The target is a single-strand DNA-binding protein from Pseudonocardiaceae: MIGNLKIDQRATFAGLVFLSCEAKREMGSDRQATTKDGQLKWEVQVLGAVRNQFGQLSNEVIKVGIVARQNPAEGIAPFTPCELGDFEVGVMEKTKKNPDGTERIVGVTVWFRATEIVLAAGAAGKAA

The starting binder is a nanobody of 112 residues: EVQLVESGGGLVQAGGSLRLSCVASGITIEDRLLAWYRQPPGNERDWVATIGEDFTGYADSVKGRFTVSRDNAKNTLYLQMNSLEPEDTATYYCWDRKHRIWGQGTLVTVSS

Backbone model:
């Protein structure tokens, strides 16, 4: 089982911009989800420009989980250029049970994590 | 080597217009994410506008007044600034995310 993989975001994306940040809610609740040690979970959306095998760019919305005590995107306007601190991707197998009780792989689940939103060096990412 | 050179700044009265240019060399700007930032005197650089392949974004303070565009044939990024206000006084920079480089900047001064 492979753990989370580090993303070389400069090699992967021709461009990366912030879109939105929302509190991640617990299922069936208006409460914000937390880690075991009480830190708040956030769902950040970014727009990443990637090249396909034919060299064509496409823009992909990527949902990224960030754990932070306060909103990690406070004051950041949509379409502000950014990077993500410690940007990772996780993969988990989806399984189903066969009639004989054995399991088979039927798919994968993919998720993204980061520790922060990083703006251009020497610049504030706030809407002016 | 990769260079960005801004031009088109100057002194203008409030309500006036200017068009800034950013000529790139050593890279091709087509389809690239590029941005304009500005640094008011004595302050940090603030984001102004972003242009990507099929989108643009603007800081709230400039929406409806500024337009970012590019000319791929001239390898040039533009910022059209209309209805200028004294608060728009700043050194304006273009920025390339991939190489983490800034241009030298071009000064815009808006007098009241």
């Amino acid at each position: 089982m492979i753990g989370n993989l580090k993303i070389d975001q400069r090699a992967t994306f021709a461009g990366l911009v912030f879109l939105s940040c929302e509190a991640k809610r617990e299922m069936g609740s208006d409460r914000q989800a937390t880690t075991k040690d009480g830190q708040l979970k956030w769902e950040v959306q970014v727009l990443g420009a990637v090249r396909n095998q034919f060299g064509q760019l496409s823009n992909e919305v990527i949902k990224v989980g960030i754990v932070a005590r306060q909103n990690p995107a406070e004051g950041i306007a949509p379409f502000t250029p950014c990077e993500l601190g410690d940007f990772e991707v996780g993969v988990m197998e989806k399984t189903k049970k066969n009639p004989d009780g054995t399991e088979r792989i039927v798919g994968v689940t993919v998720w993204f994590r980061a520790t922060e939103i990083v703006l251009a060096a020497g610049a504030a990412g706030k809407a002016a | 080597e990769v260079q960005l050179v801004e031009s088109g700044g100057g002194l203008v009265q409030a309500g006036g217009s200017l068009r800034l240019s950013c000529v790139a060399s050593g890279i091709t700007i087509e389809d690239r994410l590029l941005a304009w930032y500005r640094q008011p005197p004595g302050n940090e650089r603030d984001w102004v506008a972003t242009i990507g392949e099929d989108f643009t974004g603007y800081a709230d303070s400039v929406k409806g007044r500024f337009t970012v565009s590019r000319d791929n044939a001239k390898n040039t990024l533009y910022l059209q600034m209309n209805s200028l206000e004294p608060e728009d006084t700043a050194t304006y920079y273009c920025w390339d995310r991939k190489h983490r480089i800034w241009g030298q900047g071009t000064l815009v001064t808006v007098s009241s």

The site is a largely nonpolar face formed by target strand residues G15, V17, L47 and L57 and a loop carrying F79 and P81, with polar residues such as R10 and N59 also in reach. All three CDR loops of the binder meet it, as does framework residue W47. Numbering runs sequentially along each chain and follows no antibody scheme. All structures and binding effects here are computed, and none comes from a laboratory measurement. Each trial alters the current lead, the best design so far, which at first is the starting binder.

Problem 1. Binder F55, in CDR2, rests against target V17, L47 and F79. What does F55M do?

Solution. Computed binding goes down, and F55 stays. The variant has no reliable placement on the target, so its contacts are unknown. Methionine is nonpolar too, but a flexible chain probably fills this patch less well than a flat, rigid ring.

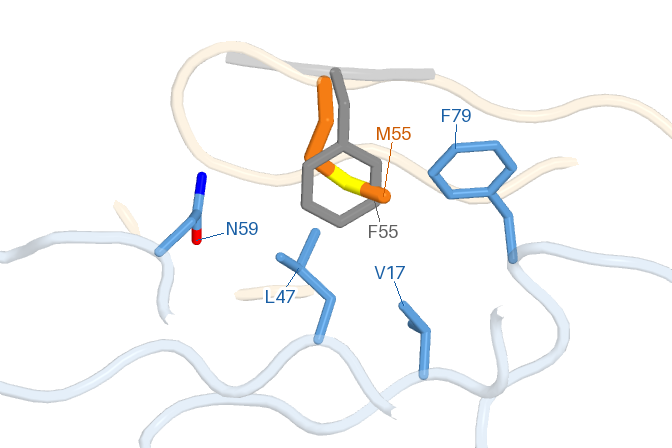
F55M beside target V17, L47, N59 and F79, with the old side chain gray, the new one orange and target residues blue. Here and below, any dashes link polar atoms that lie close in one sampled model; the discussion ignores those that don't recur across predictions.

Problem 2. Binder G57, also in CDR2, only grazes target F79. How does G57S fare?

Solution. It underperforms badly in silico and is dropped. No dependable complex emerges. One possibility is that serine puts a hydroxyl against a nonpolar ring, where it loses water without gaining a hydrogen-bond partner.

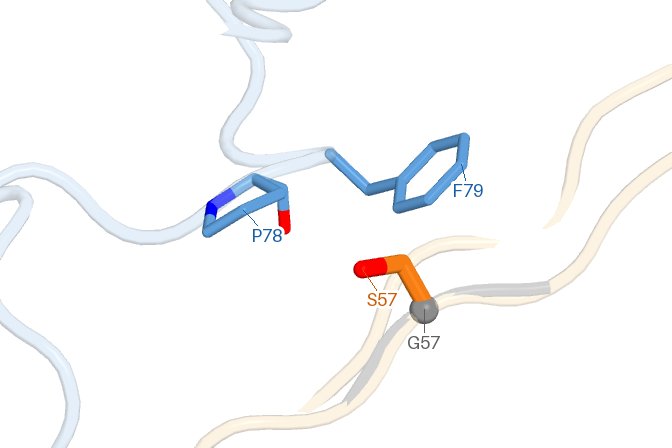
G57S overlaid on the earlier design's pose, near target P78 and F79.

Problem 3. At the same glycine on the edge of target F79, what follows from G57T?

Solution. The mutation is predicted to be very harmful, and G57 remains. How this variant would dock is unresolved. Threonine shares serine's hydroxyl and adds a branch close to the backbone, and either feature may be unwelcome here.

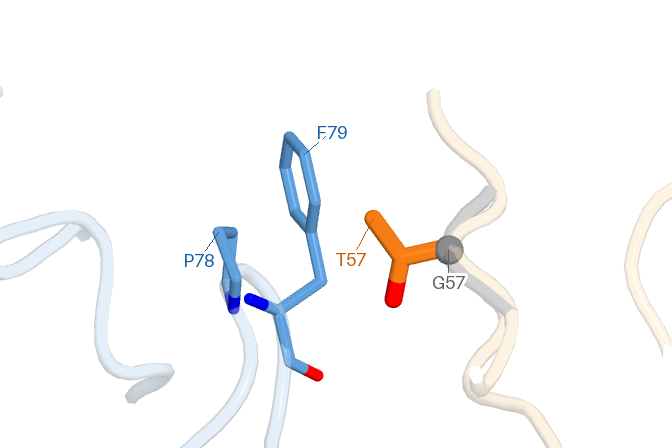
G57T superimposed on the earlier pose, with target P78 and F79.

Problem 4. F55G removes the binder ring that meets target V17, L47 and F79. What is the effect?

Solution. Computed binding falls steeply, so the current lead stands. The model finds no convincing bound arrangement. Glycine presumably leaves the hydrophobic patch uncovered and may also loosen CDR2.

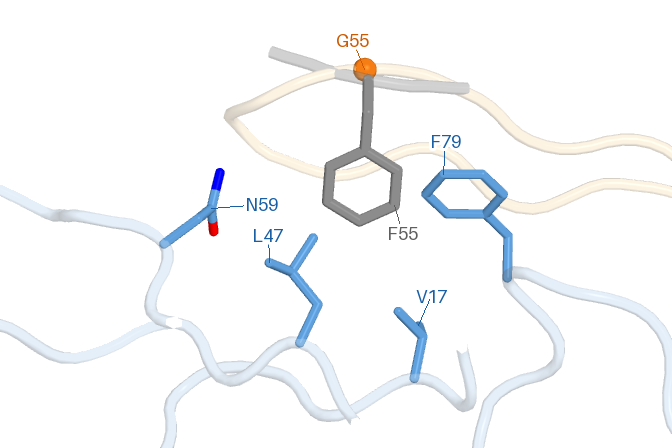
F55G laid onto the earlier pose, among target V17, L47, N59 and F79.

Problem 5. Binder T50, in CDR2, hydrogen-bonds to the backbone of target F79. What happens with T50W?

Solution. The variant underperforms by a wide margin in silico, and T50 is retained. Its position on the target is uncertain. Tryptophan cannot reproduce threonine's short hydroxyl contact, and its double ring is probably too bulky so near the target backbone.

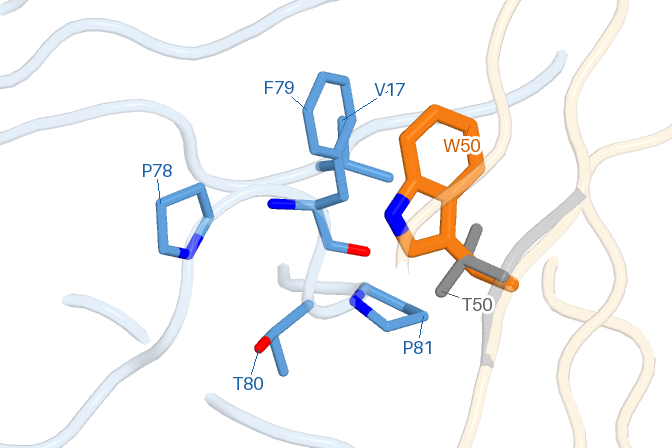
T50W set on the earlier pose, with target V17 and P78 through P81.

Problem 6. Binder D31, in CDR1, lies against target L57. How does D31Q compare?

Solution. It is predicted to be helpful and becomes the current lead. Q31 just brushes target R51 and L57, while binder D54 loses its hydrogen bond to target N59. These contacts do not explain the gain, though a neutral side chain may be easier than a charged one to place beside leucine.

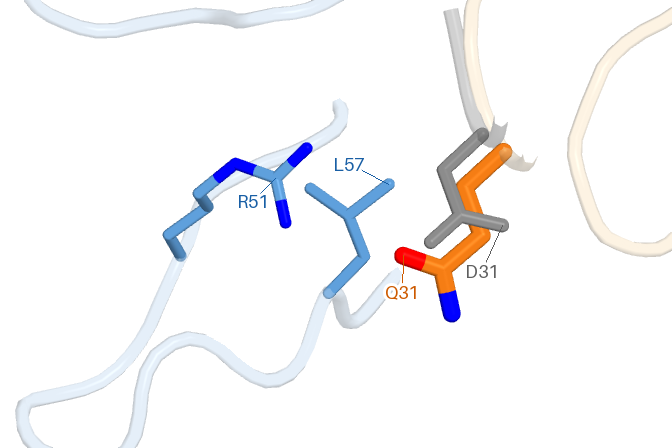
D31Q with target R51 and L57.

Problem 7. Binder F55 now touches target V17, L47, N59 and F79, and binder G57 still skims F79. What does F55L/G57R do?

Solution. Computed binding drops sharply, and neither mutation is kept. The pair yields no trustworthy structure of the complex. Losing the ring or placing a long, charged side chain by target F79 could each be costly, and this trial cannot separate them.

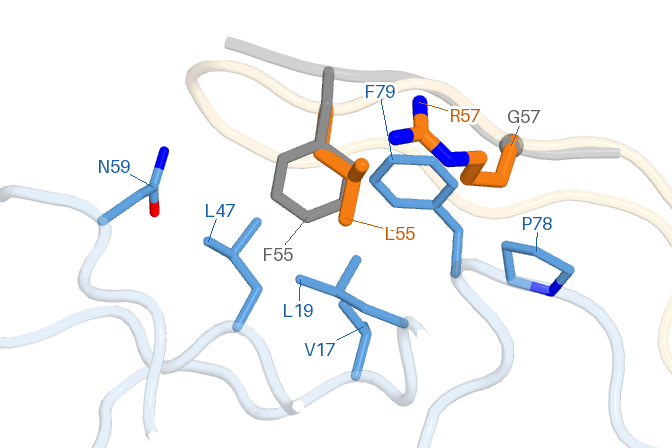
F55L/G57R overlaid on the earlier pose, near target V17, L47, P78 and F79.

Problem 8. What if F55L is made alone, changing only the side chain facing target V17, L47, N59 and F79?

Solution. It is predicted to be very harmful and is discarded. Again the binder cannot be placed with confidence. This mutation is therefore enough for a large loss without G57R. Leucine is strongly hydrophobic, which suggests that the patch needs phenylalanine's shape and reach as well as its oiliness.

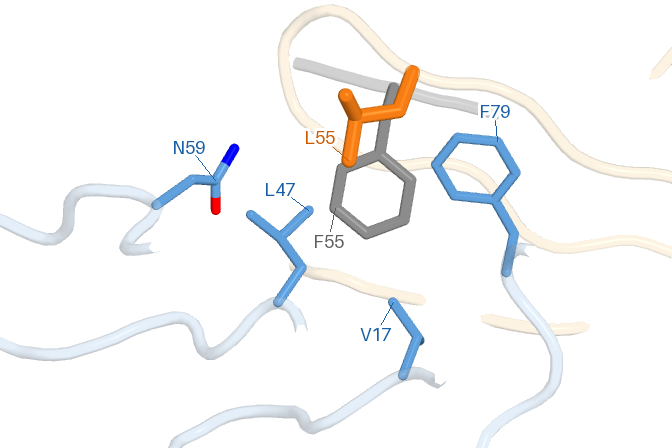
F55L among target V17, L47, N59 and F79.

Problem 9. With D31Q in place, binder G57 keeps its faint contact with target F79. How does G57T fare in this background?

Solution. It again underperforms heavily in silico, leaving the current lead unchanged. No clear binding mode appears. The change in CDR1 evidently does not offset the cost of threonine, as would be expected if the difficulty is local to CDR2.

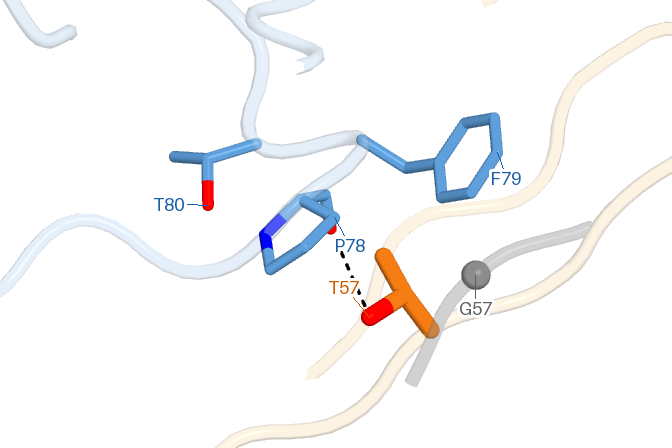
G57T beside target P78, F79 and T80.

Problem 10. F55S puts a small polar residue where the binder meets target V17, L47, N59 and F79. What results?

Solution. Computed binding goes far down, and F55 is kept. The variant has no settled pose. Serine likely covers little of the nonpolar surface. Methionine, glycine, leucine and serine all fall short of phenylalanine, with the long, nonpolar methionine costing least.

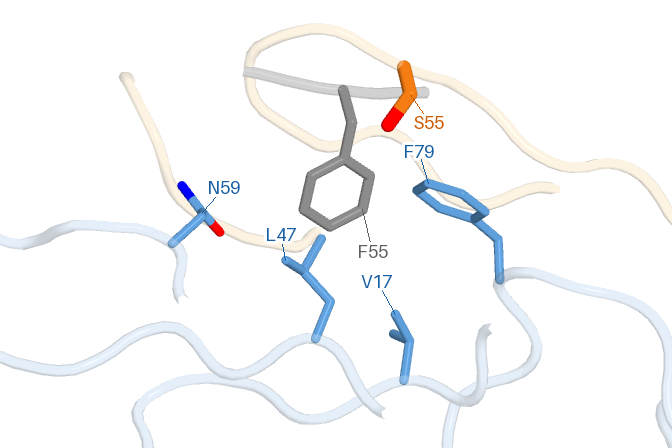
F55S with target V17, L47, N59 and F79.

Problem 11. Binder G52, in CDR2, makes no consistent contact with the target. What does G52L do?

Solution. It outperforms the current lead in silico and is carried forward. L52 settles against target A49. Elsewhere, binder Q31 presses on target R51, and binder L33 gains a backbone-to-backbone hydrogen bond with target A14. Leucine plausibly fills vacant space over the small alanine and helps seat CDR1.

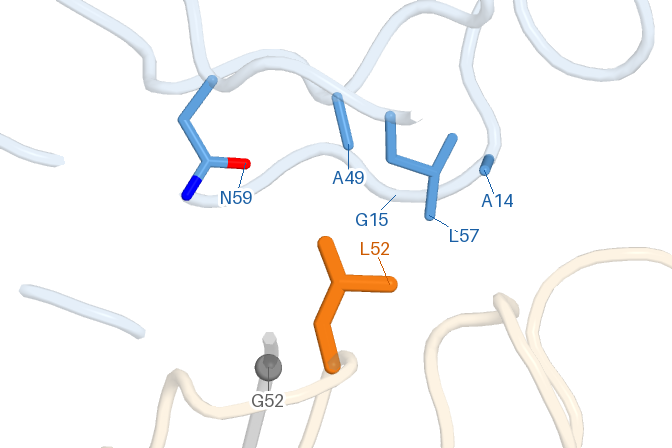
G52L near target A14, G15, A49, L57 and N59.

Problem 12. In the current lead, CDR3 residue R97 hydrogen-bonds to the backbone of target Q9 and F13, touches G15 and forms a salt bridge with E83. What is the effect of R97Q?

Solution. Computed binding goes up, and the mutation joins the current lead. Q97 hydrogen-bonds to the backbone of target L16 and C82 instead. Its shorter side chain ends in an amide that can both donate and accept hydrogen bonds, which may suit this backbone well enough to outweigh the lost salt bridge.

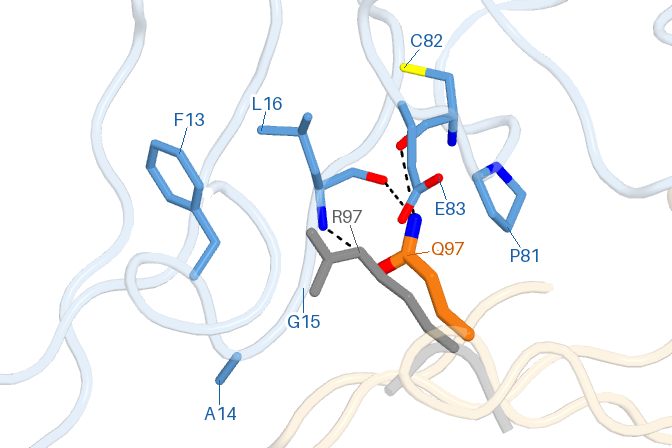
R97Q with target F13, G15, L16, C82 and E83.

Problem 13. In CDR2, binder E53 leans on target L57, while binder G57 hardly reaches target F79. How does E53L/G57A fare?

Solution. The pair is predicted to be helpful, and both mutations are adopted. L53 spreads over target A49, L57, S58 and N59, and binder A57 sits against target F79. Binder L33, A35 and R38 gain contacts with target L16, P81 and A128 respectively, while binder W47 loses target A77 and P81.

Both mutations add nonpolar contact, so neither can take sole credit. Position 57 can evidently hold a side chain in this background, perhaps because alanine offers the ring a small methyl group without the hydroxyl of serine or threonine.

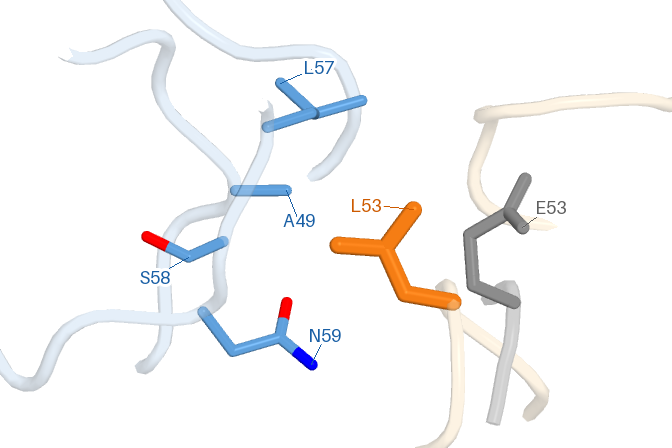
E53L beside target A49, L57, S58 and N59.

Problem 14. Binder Q31 now hydrogen-bonds to target R51 and touches target L57. What does Q31L change?

Solution. It is predicted to be harmless but brings no clear gain, so Q31 stays. L31 keeps the contact with target L57 and gives up the hydrogen bond. That bond may be worth little, or leucine's nonpolar surface may make up for it. Either reading fits the idea that D31Q helps mainly by removing aspartate.

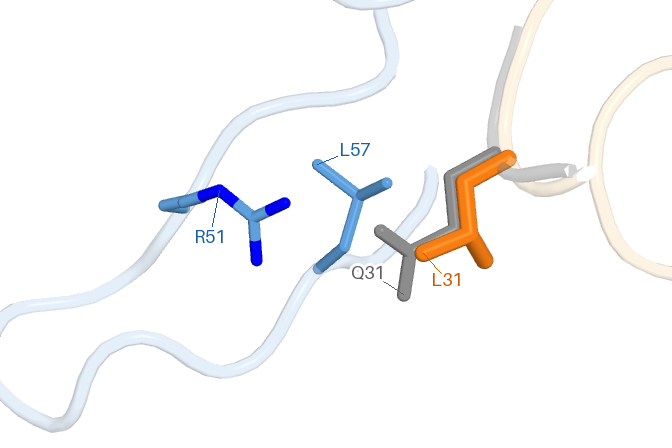
Q31L with target R51 and L57.

Problem 15. CDR1 residue L33 shares a backbone hydrogen bond with target A14 and contacts G15, L16 and P81. Binder A57 rests on target F79. What follows from L33V/A57V?

Solution. The variant underperforms in silico and is set aside. V33 retains only target G15, while V57 still meets F79. Binder L52 trades target G15 for V17 and L47, and binder D46 and W47 lose contacts with target K126 and T80 respectively. The shorter reach at position 33 is a plausible cause, but the extra bulk at binder position 57 may contribute.

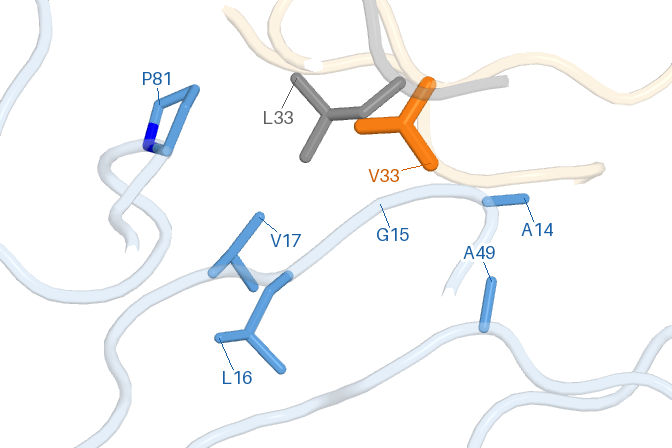
L33V near target A14, G15, L16 and P81.

Problem 16. Binder L33 holds the same contacts with target A14, G15, L16 and P81. CDR3 residue R100 lies against the like-charged target R10 and forms a salt bridge with E83. What does L33W/R100Y do?

Solution. Computed binding goes down steeply, and the current lead stands. The binder shifts on the target. W33 touches target G15, L16, V17, L47, G48, A49 and N59 but lacks the A14 bond, and Y100 touches target R10 and hydrogen-bonds to E83. Binder Q31 loses target R51 and L57, and binder R38 loses target A128. The bulky tryptophan may win its new contacts by displacing the rest of the interface, although the tyrosine's share is unknown.

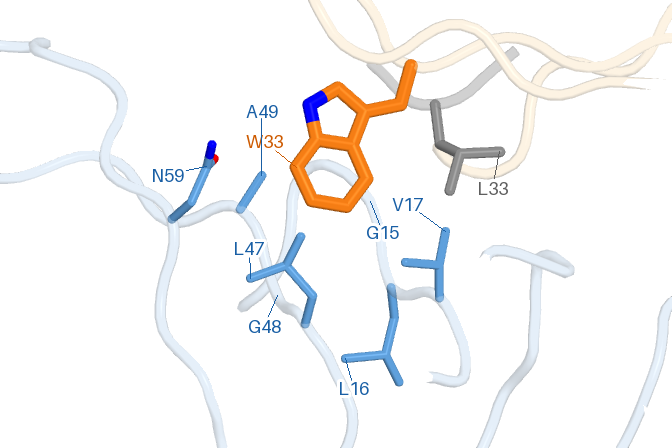
L33W among target G15, L16, V17, L47, A49 and N59.

Problem 17. Binder L52 contacts target G15, A49 and N59, and its backbone hydrogen-bonds to N59. Binder R100 still sits by target R10 and E83. How does L52F/R100E compare?

Solution. It is predicted to be very harmful, and neither mutation is kept. F52 touches target A14, G15 and A49 but no longer N59. E100 forms a salt bridge with target R10 yet lies close to the negative E83, exchanging one repulsion for another. Binder L33 loses target A14 and L16, and binder A35 loses P81, though binder W47 regains A77 and P81. The larger ring may unseat CDR1, but its effect cannot be separated from the charge reversal.

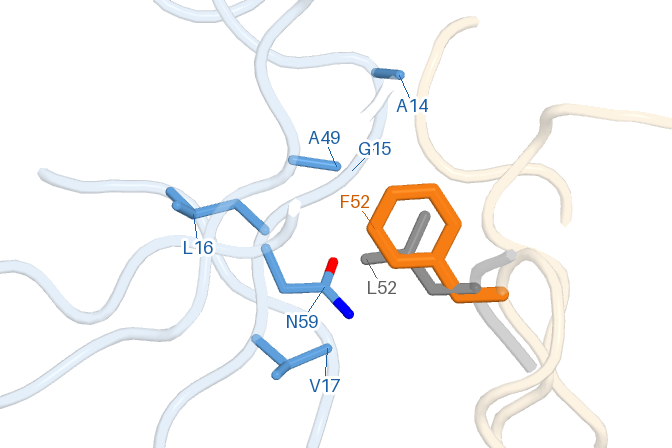
L52F beside target A14, G15, A49 and N59.

The best design overall comes from trial 13, carries D31Q/G52L/E53L/G57A/R97Q and far outperforms the starting binder in silico, with a confidently predicted interface. Its sequence is: EVQLVESGGGLVQAGGSLRLSCVASGITIEQRLLAWYRQPPGNERDWVATILLDFTAYADSVKGRFTVSRDNAKNTLYLQMNSLEPEDTATYYCWDQKHRIWGQGTLVTVSS

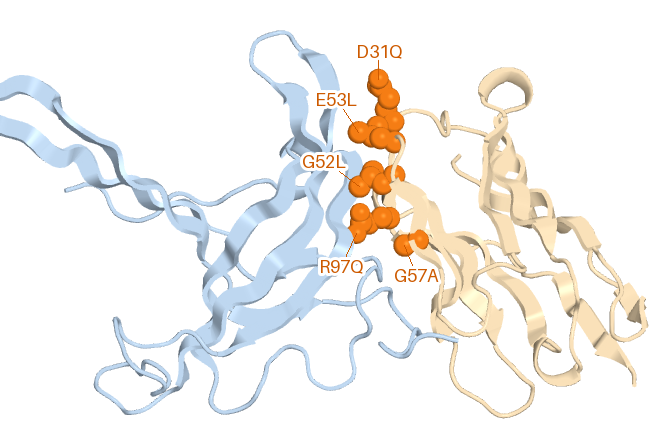
The whole final complex, with the target pale blue, the binder pale orange and side chains that differ from the start as orange spheres.

The predictions favor a binder whose CDR2 covers the target's nonpolar face with closely fitted side chains. That means phenylalanine at 55 against target L47 and F79, leucines at 52 and 53 around target A49 and N59, and a small nonpolar residue at 57 beside target F79. The evidence for binder L53 and A57 comes from the two together. In CDR1, leucine at 33 lies over target G15, L16 and P81, and position 31 accepts glutamine or leucine about equally.

The favored polar contacts go largely to the target's backbone, with binder T50 bonding to F79 and binder Q97 to L16 and C82. In the final model, framework residues R45 to W47 also engage target A124, K126 and A128, and binder R100 pairs with target E83, although no trial isolates these contacts.

The predictions argue against replacing binder F55 with a nonaromatic residue, putting serine or threonine at 57, or putting tryptophan at 50. Less directly, since the evidence comes from paired mutations, they also disfavor shrinking or enlarging binder L33, going beyond alanine at 57, enlarging L52 to an aromatic ring, and exchanging R100 for tyrosine or glutamate.